The binder covered a face of the bacterial DUF503 domain-containing protein built mainly of β-strands, where hydrophobic side chains lay among serines, threonines and several acidic residues. All structures and binding effects described here were predicted by computation rather than measured.

Target sequence: MVVGLITWELHLEGCRSLKDKRHVLKSLKDRLHNRFNVSAAETAHQDLWQRAELTACVVSNERGHAENVLREADRLVDGAAGARIVDTSTSFL

Starting nanobody (VHH), numbered sequentially rather than by an antibody scheme: DVQLVESGGGLVQPGGSLRLSCAASGFTFSTAIEGWFRQAPGKEREFIGAIFVKGGSPFYAVSEKGRFTISRDNSKNTLYLQMNSLRPEDTAVYYCAAILMSSRSRIPKSYWGQGTLVTVSS

The predicted pose of the binder on its target:
């Protein structure tokens, strides 16, 4: 059993309030959950309008499956409107 | 230095309850997920569940049957595992663990406690 984690640093250029930011992040979290059955949360920068740290987590019996899920999640976030990836990192337990 | 210290393990009768604590210190972090694992003798380490330190609800392994509850007290920097309706099969060393990405390094690192033994026996 492995736990895979991916963290994105995001720039949210179009956000002009925390409400705008929550809307963008909710859309991302919902899409990640629906496509990949991952848990996701904003893990830093909660008080900033145009910056977010978004983290997603997958649990799998197989390391290779977890790696594939994180790769596909990264592609989803990279293609999303309203957010631009500044940096990405991954780790496993 | 980051330290995770588990406590609250011990001997409990089947059907009983136990609350484990994991005190964390030495954190400077931008990302934190904390969770519980267990390892029975001769078996692989098993994930129980985890919680995002900021803004998160707990989540659990698919195999978890709803007997265990994870919570966190951020004012005490302490993670909890409430275990109810304990069975002999729950006998294991219980570990807390964290993945942190500090603002200093930007490389996520895993941290593990030394474990606390839970024995469920008549």

Each variant was made from the incumbent, the best design up to that point.

The first variant combined Met101Leu, Arg106Tyr and Pro108Ser in CDR3. Met101 had touched target Thr7, Arg106 had formed salt bridges with target Glu9 and Asp87, and Pro108 had rested on target Ser91. With these replacements, the predicted interaction was severely undermined. No reliable binding arrangement emerged, so the loss could not be traced to any one change.

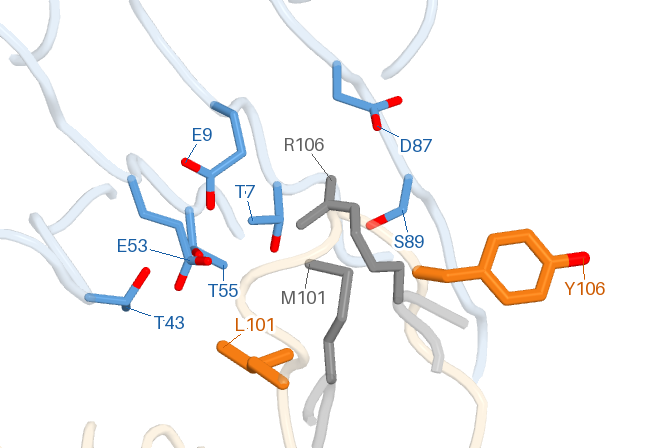
Arg106Tyr and Met101Leu near target Thr7, Glu9 and Asp87, with old side chains gray, new ones orange and target residues blue. Here and below, any dashes link polar atoms that lie close in one sampled model; the description keeps to bonds found in a majority of the models.

Thr31Tyr in CDR1 replaced a hydrogen-bond partner of target Glu53, while Ile99Tyr in CDR3 replaced a side chain lying against target Leu5 and Leu93. Judged against the incumbent, the pair conferred greatly diminished modelled binding. The binder found no clear placement, perhaps because one or both rings were too bulky.

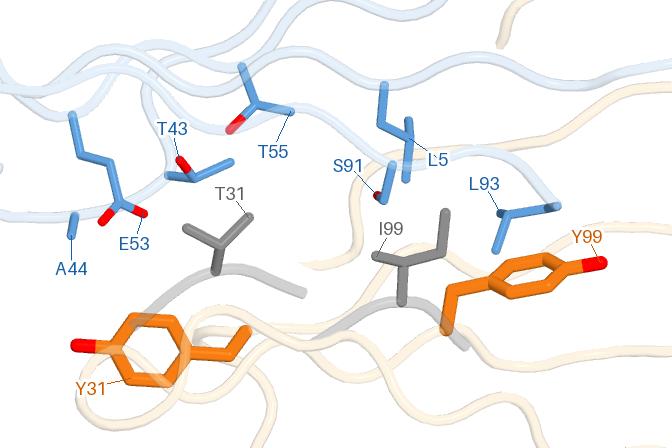
Thr31Tyr and Ile99Tyr with target Leu5, Glu53 and Leu93.

Arg106Phe alone exchanged the partner of target Glu9 and Asp87 for an uncharged ring. This variant was expected to bind less tightly than the incumbent. Its geometry was uncertain, but losing the salt bridges was a plausible cost.

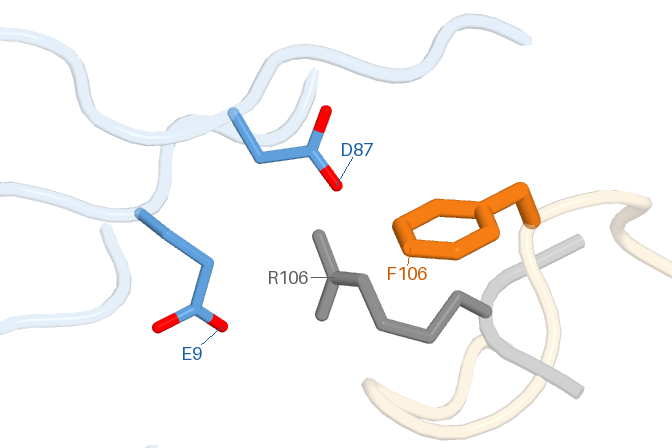
Arg106Phe beside target Glu9 and Asp87.

Phe52His and Lys54Phe in CDR2 came with Pro108Ala. Phe52 had covered target Ser39, Ala40, Ala41, Thr43 and Thr55; Lys54 had grazed target Ala41 to Thr43 and Gln46; and Pro108 had met target Ser91. In prediction, the binder fell far short of the incumbent. It had no dependable placement, possibly because the smaller, more polar histidine covered that patch poorly.

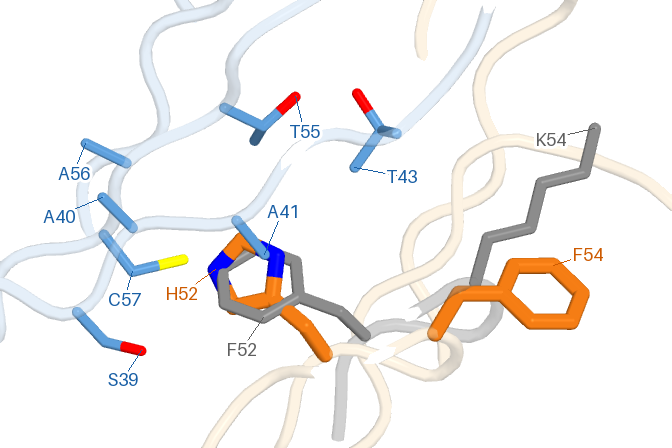
Phe52His and Lys54Phe with target Ser39, Ala41, Thr43 and Thr55.

Ile33Tyr enlarged a CDR1 residue touching target Leu5 and Cys57, and Lys54Asn shortened the lightly engaged lysine. The variant's computed grip was much looser than before. No convincing complex formed; crowding by the tyrosine was one possible cause.

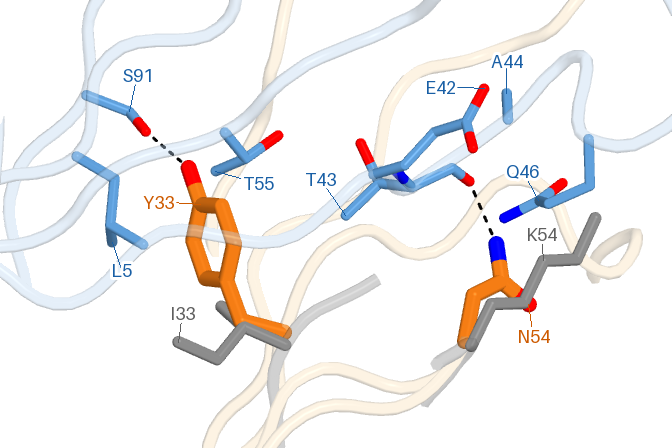
Ile33Tyr and Lys54Asn near target Leu5, Gln46 and Thr55.

Ile33Leu altered only the branching of that same neighbour of target Leu5 and Cys57. Predicted binding improved, and this variant became the incumbent. Leu33 kept Leu5 but no longer reached Cys57, so the contacts did not explain the gain. In this model, binder Arg106 lacked its salt bridges and sat near the like-charged target Arg51.

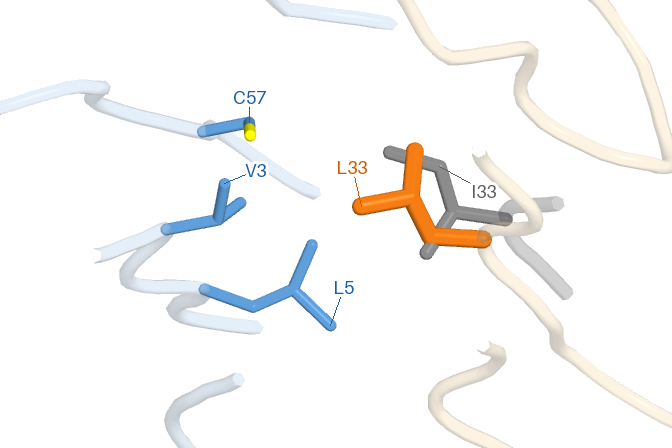
Ile33Leu with target Val3, Leu5 and Cys57.

Gly55Lys and Phe59Tyr changed CDR2, where the glycine had skimmed target Ala41 and Glu42 and the phenylalanine had lain on target Ser39 and Cys57. Together they badly undermined the modelled interaction. The placement was unresolved, and either the long lysine or the added hydroxyl might have been hard to accommodate.

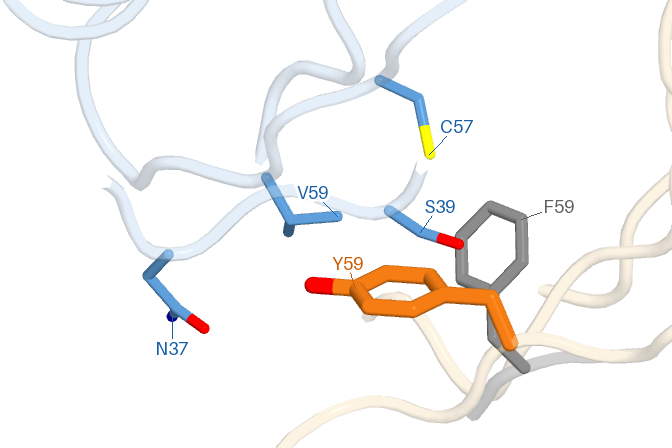
Phe59Tyr near target Ser39, Cys57 and Val59.

Arg106Phe was tried again alongside the retained Leu33, now removing the charge near target Arg51. Relative to the incumbent, it conferred much weaker predicted binding. The ring touched only target Ser89, while binder Thr31 lost its hydrogen bond to target Glu53 and framework Phe37 parted from target Leu93. Those losses probably outweighed any relief from repulsion.

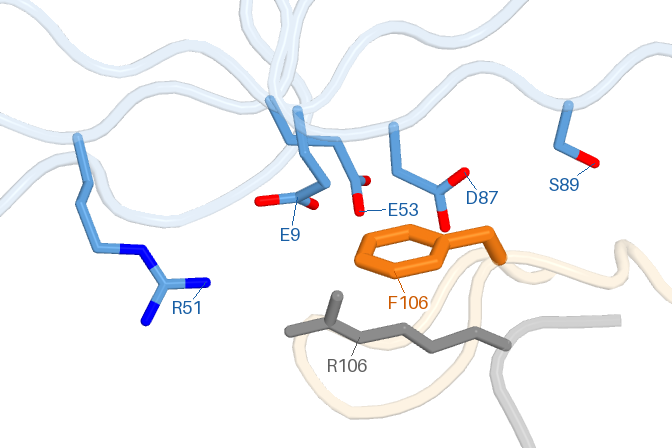
Arg106Phe with target Arg51, Glu53 and Ser89.

Ser57Met, Arg106Phe and Pro108Leu replaced a CDR2 serine with no lasting contact, the arginine near target Arg51 and the proline on target Ser91. The variant was expected to bind less tightly than the incumbent. The binder shifted: Met57 reached target His33 and made a backbone hydrogen bond to target Ser39, but neither Phe106 nor Leu108 engaged steadily. New contacts with target Val38 and Cys57 apparently did not make up for Thr31 leaving target Glu53 and Leu33 leaving target Leu5.

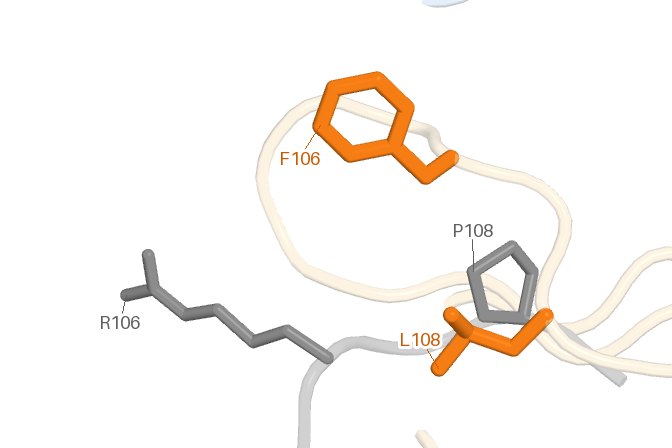
Arg106Phe and Pro108Leu, with the old binder overlaid on the new pose and no target residue near enough to draw.

Thr31Tyr, Leu33Val and Phe52Val were tested together. Thr31 had contacted target Thr43 and Glu53, Leu33 target Leu5, and Phe52 the patch around target Ala40. The modelled binder greatly underperformed the incumbent. It settled into no clear position, and shrinking two hydrophobic side chains may have left the interface underfilled.

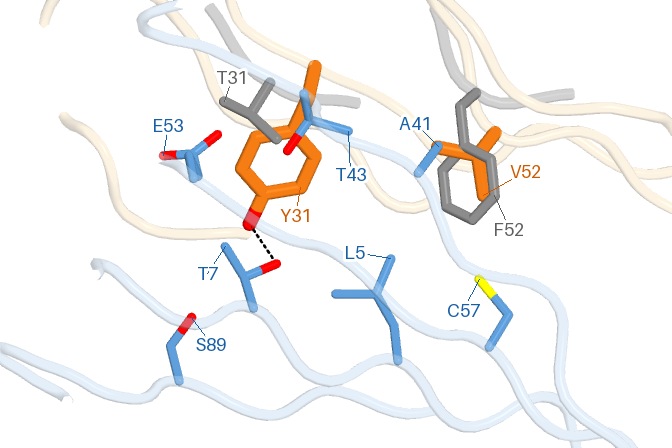
Phe52Val and Thr31Tyr near target Ala41, Thr43 and Glu53.

Ala32Ile, Ile99Val and Arg106Phe replaced a CDR1 alanine without a steady partner, the isoleucine on target Leu5, Ser91 and Leu93, and the arginine near target Arg51. The predicted grip was far tighter than before, and all three were carried forward. Ile32 reached target Thr43 and Thr55, Val99 kept both leucines, and Phe106 spread across target Thr7 to Glu9, Glu53 and Asp87 to Ser89, although binder Thr31 let go of Glu53. Since Arg106Phe alone had been harmful, one or both companions probably helped the ring settle across these strands.

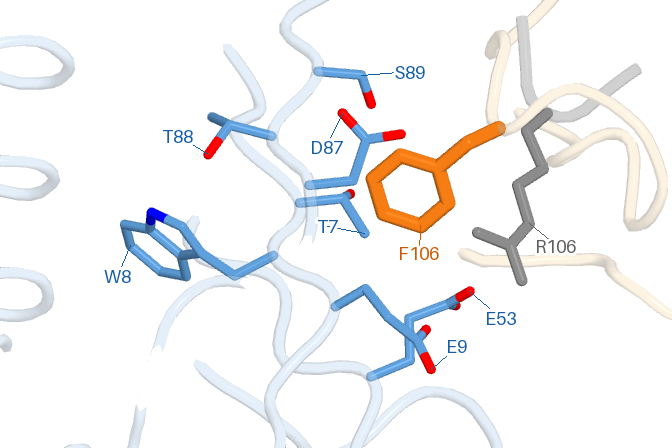
Arg106Phe with target Thr7, Trp8, Glu9, Asp87 and Ser89.

Lys54Arg, Phe106Arg and Ser110Val changed that broadly seated ring and two marginal residues, Lys54 near target Gln46 and Ser110 near target Phe92 and Leu93. Computed binding deteriorated sharply. Arg54 hydrogen-bonded to Gln46, Arg106 formed salt bridges with target Glu9, Glu53 and Asp87, and Val110 met Leu93 as binder Ala97 lost it. Charge pairs pay a price for shedding water and may have been a poor substitute for the ring's packing.

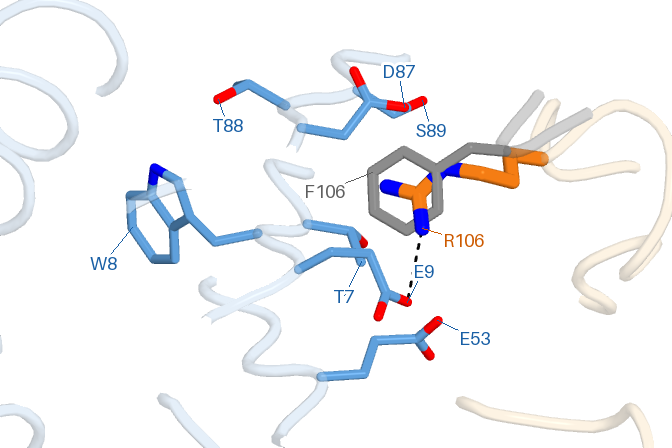
Phe106Arg beside target Glu9, Glu53 and Asp87.

Pro108Ala trimmed a residue that now rested on target Ser89 and Ser91. The predicted interaction was essentially undisturbed, and the incumbent stayed. Ala108 made a backbone hydrogen bond to Ser89, while binder Ser110 bonded to the backbone of target Phe92 and touched target Leu93, plausibly offsetting the lost packing.

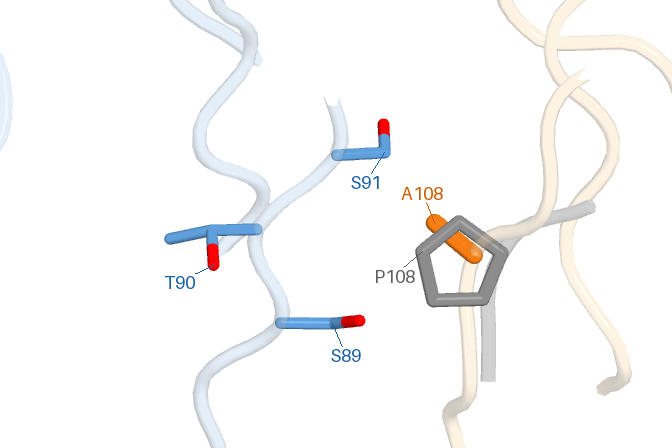
Pro108Ala with target Ser89, Thr90 and Ser91.

Phe106Ile put a branched aliphatic side chain in place of the ring spanning the target's Thr7 and Ser89 strands. Compared with the incumbent, it conferred diminished modelled binding. Ile106 packed only against target Asp87, with a backbone hydrogen bond to Ser89, suggesting that the site favored a broad, flat group over hydrophobicity alone.

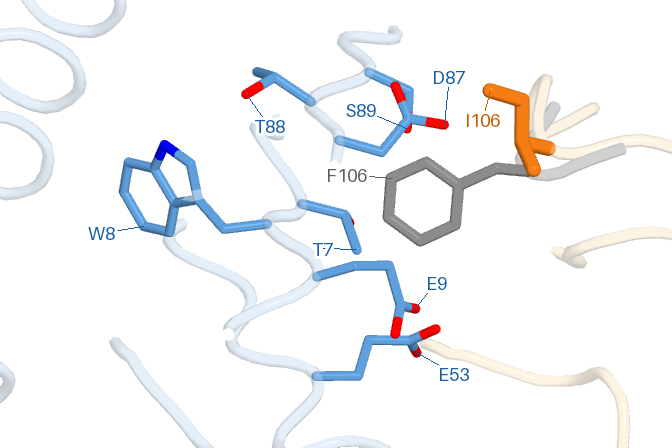
Phe106Ile near target Thr7, Glu9, Asp87 and Ser89.

Lys54Gln and Val99Trp replaced the lysine brushing target Gln46 and the valine on target Leu5 and Leu93. This variant was expected to bind far less tightly than the incumbent. Gln54 hydrogen-bonded to Gln46 and Trp99 additionally reached target Val3, but binder Phe37 and Ala97 lost Leu93, and Pro108 lost target Ser89. The large indole probably displaced its neighbours.

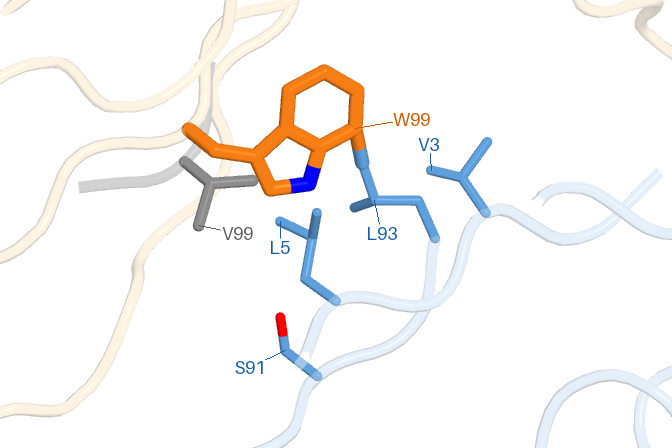
Val99Trp with target Val3, Leu5 and Leu93.

Leu33Ile, Phe52Tyr and Phe106Arg altered the contacts with target Leu5, the Ala40 patch and the Thr7 and Ser89 strands, respectively. The binder was predicted to underperform the incumbent. Ile33 kept Leu5, Tyr52 added hydrogen bonds to the backbone of target Ser39 and Cys57, and Arg106 paired with target Glu9 and Glu53. These polar gains seemingly failed to cover the two reversions, though the tyrosine's own effect remained unknown.

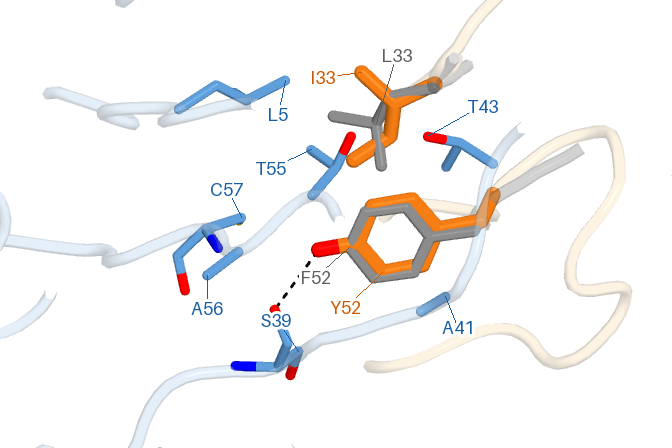
Phe52Tyr and Leu33Ile near target Leu5, Ser39 and Cys57.

Gly55Ala and Pro108Leu replaced a glycine by then lacking steady contact and the proline on target Ser89 and Ser91. Predicted binding improved, and both were kept. Ala55 only grazed target Ala41 and Glu42, whereas Leu108 lay against target Thr7 and Ser89 to Ser91, with a backbone hydrogen bond to Ser89. Binder Leu33 and Phe52 also gained target Cys57, and Ser110 bonded to Ser91. The leucine's wider reach may have helped, but neither replacement was tested alone.

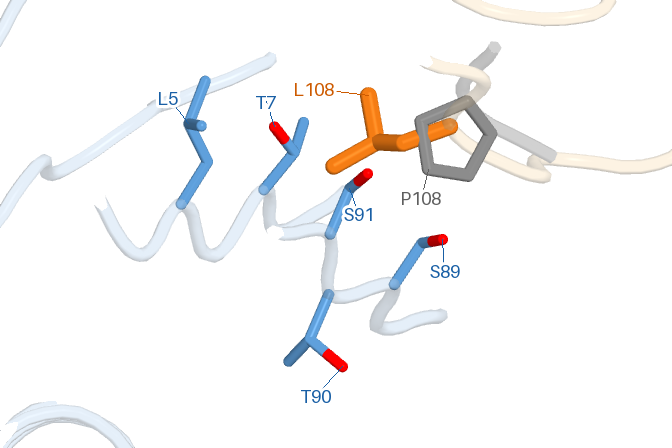
Pro108Leu with target Thr7, Ser89, Thr90 and Ser91.

That variant was the best overall, carrying Ala32Ile, Ile33Leu, Gly55Ala, Ile99Val, Arg106Phe and Pro108Leu. Its modelled interface was well defined, and its predicted binding far exceeded that of the start.

Final sequence: DVQLVESGGGLVQPGGSLRLSCAASGFTFSTILEGWFRQAPGKEREFIGAIFVKAGSPFYAVSEKGRFTISRDNSKNTLYLQMNSLRPEDTAVYYCAAVLMSSRSFILKSYWGQGTLVTVSS

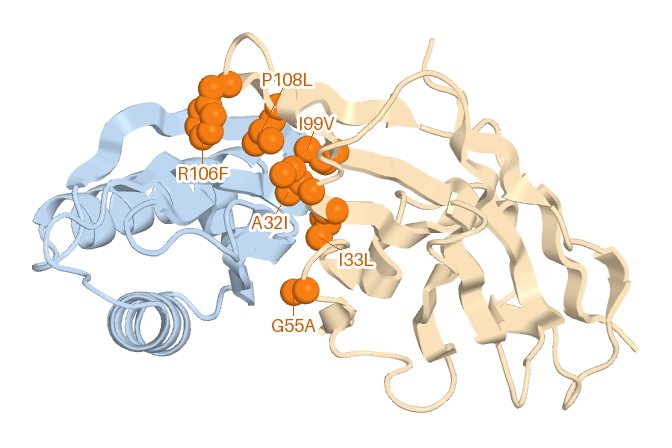
The whole final complex, with the target pale blue, the binder pale orange and side chains that differ from the start as orange spheres.

The predictions favored closely fitted hydrophobic cover across the target's strands. Medium aliphatic side chains suited the binder's contacts at Ile32 on target Thr43 and Thr55, Leu33 on target Leu5 and Cys57, and Val99 on target Leu5 and Leu93. Aromatic Phe52 and Phe59 covered the area around target Ser39 and Cys57, while framework Phe37, Phe47 and Trp112 together covered target Val3, Val59 and Leu93. In CDR3, a flat ring at 106 and leucine at 108 combined packing with backbone hydrogen bonds to target Ser89, supported by hydrogen bonds from Ser110. Both were favored only in designs containing Ile32 and Val99.

The predictions disfavored variants with large aromatics at binder positions 31, 33 or 99, smaller residues at 52, or lysine at 55 with tyrosine at 59, although all of that evidence came from combined replacements. Once the ring at 106 was seated, they also disfavored every variant that removed it, even when arginine offered salt bridges to the target's acidic residues in exchange.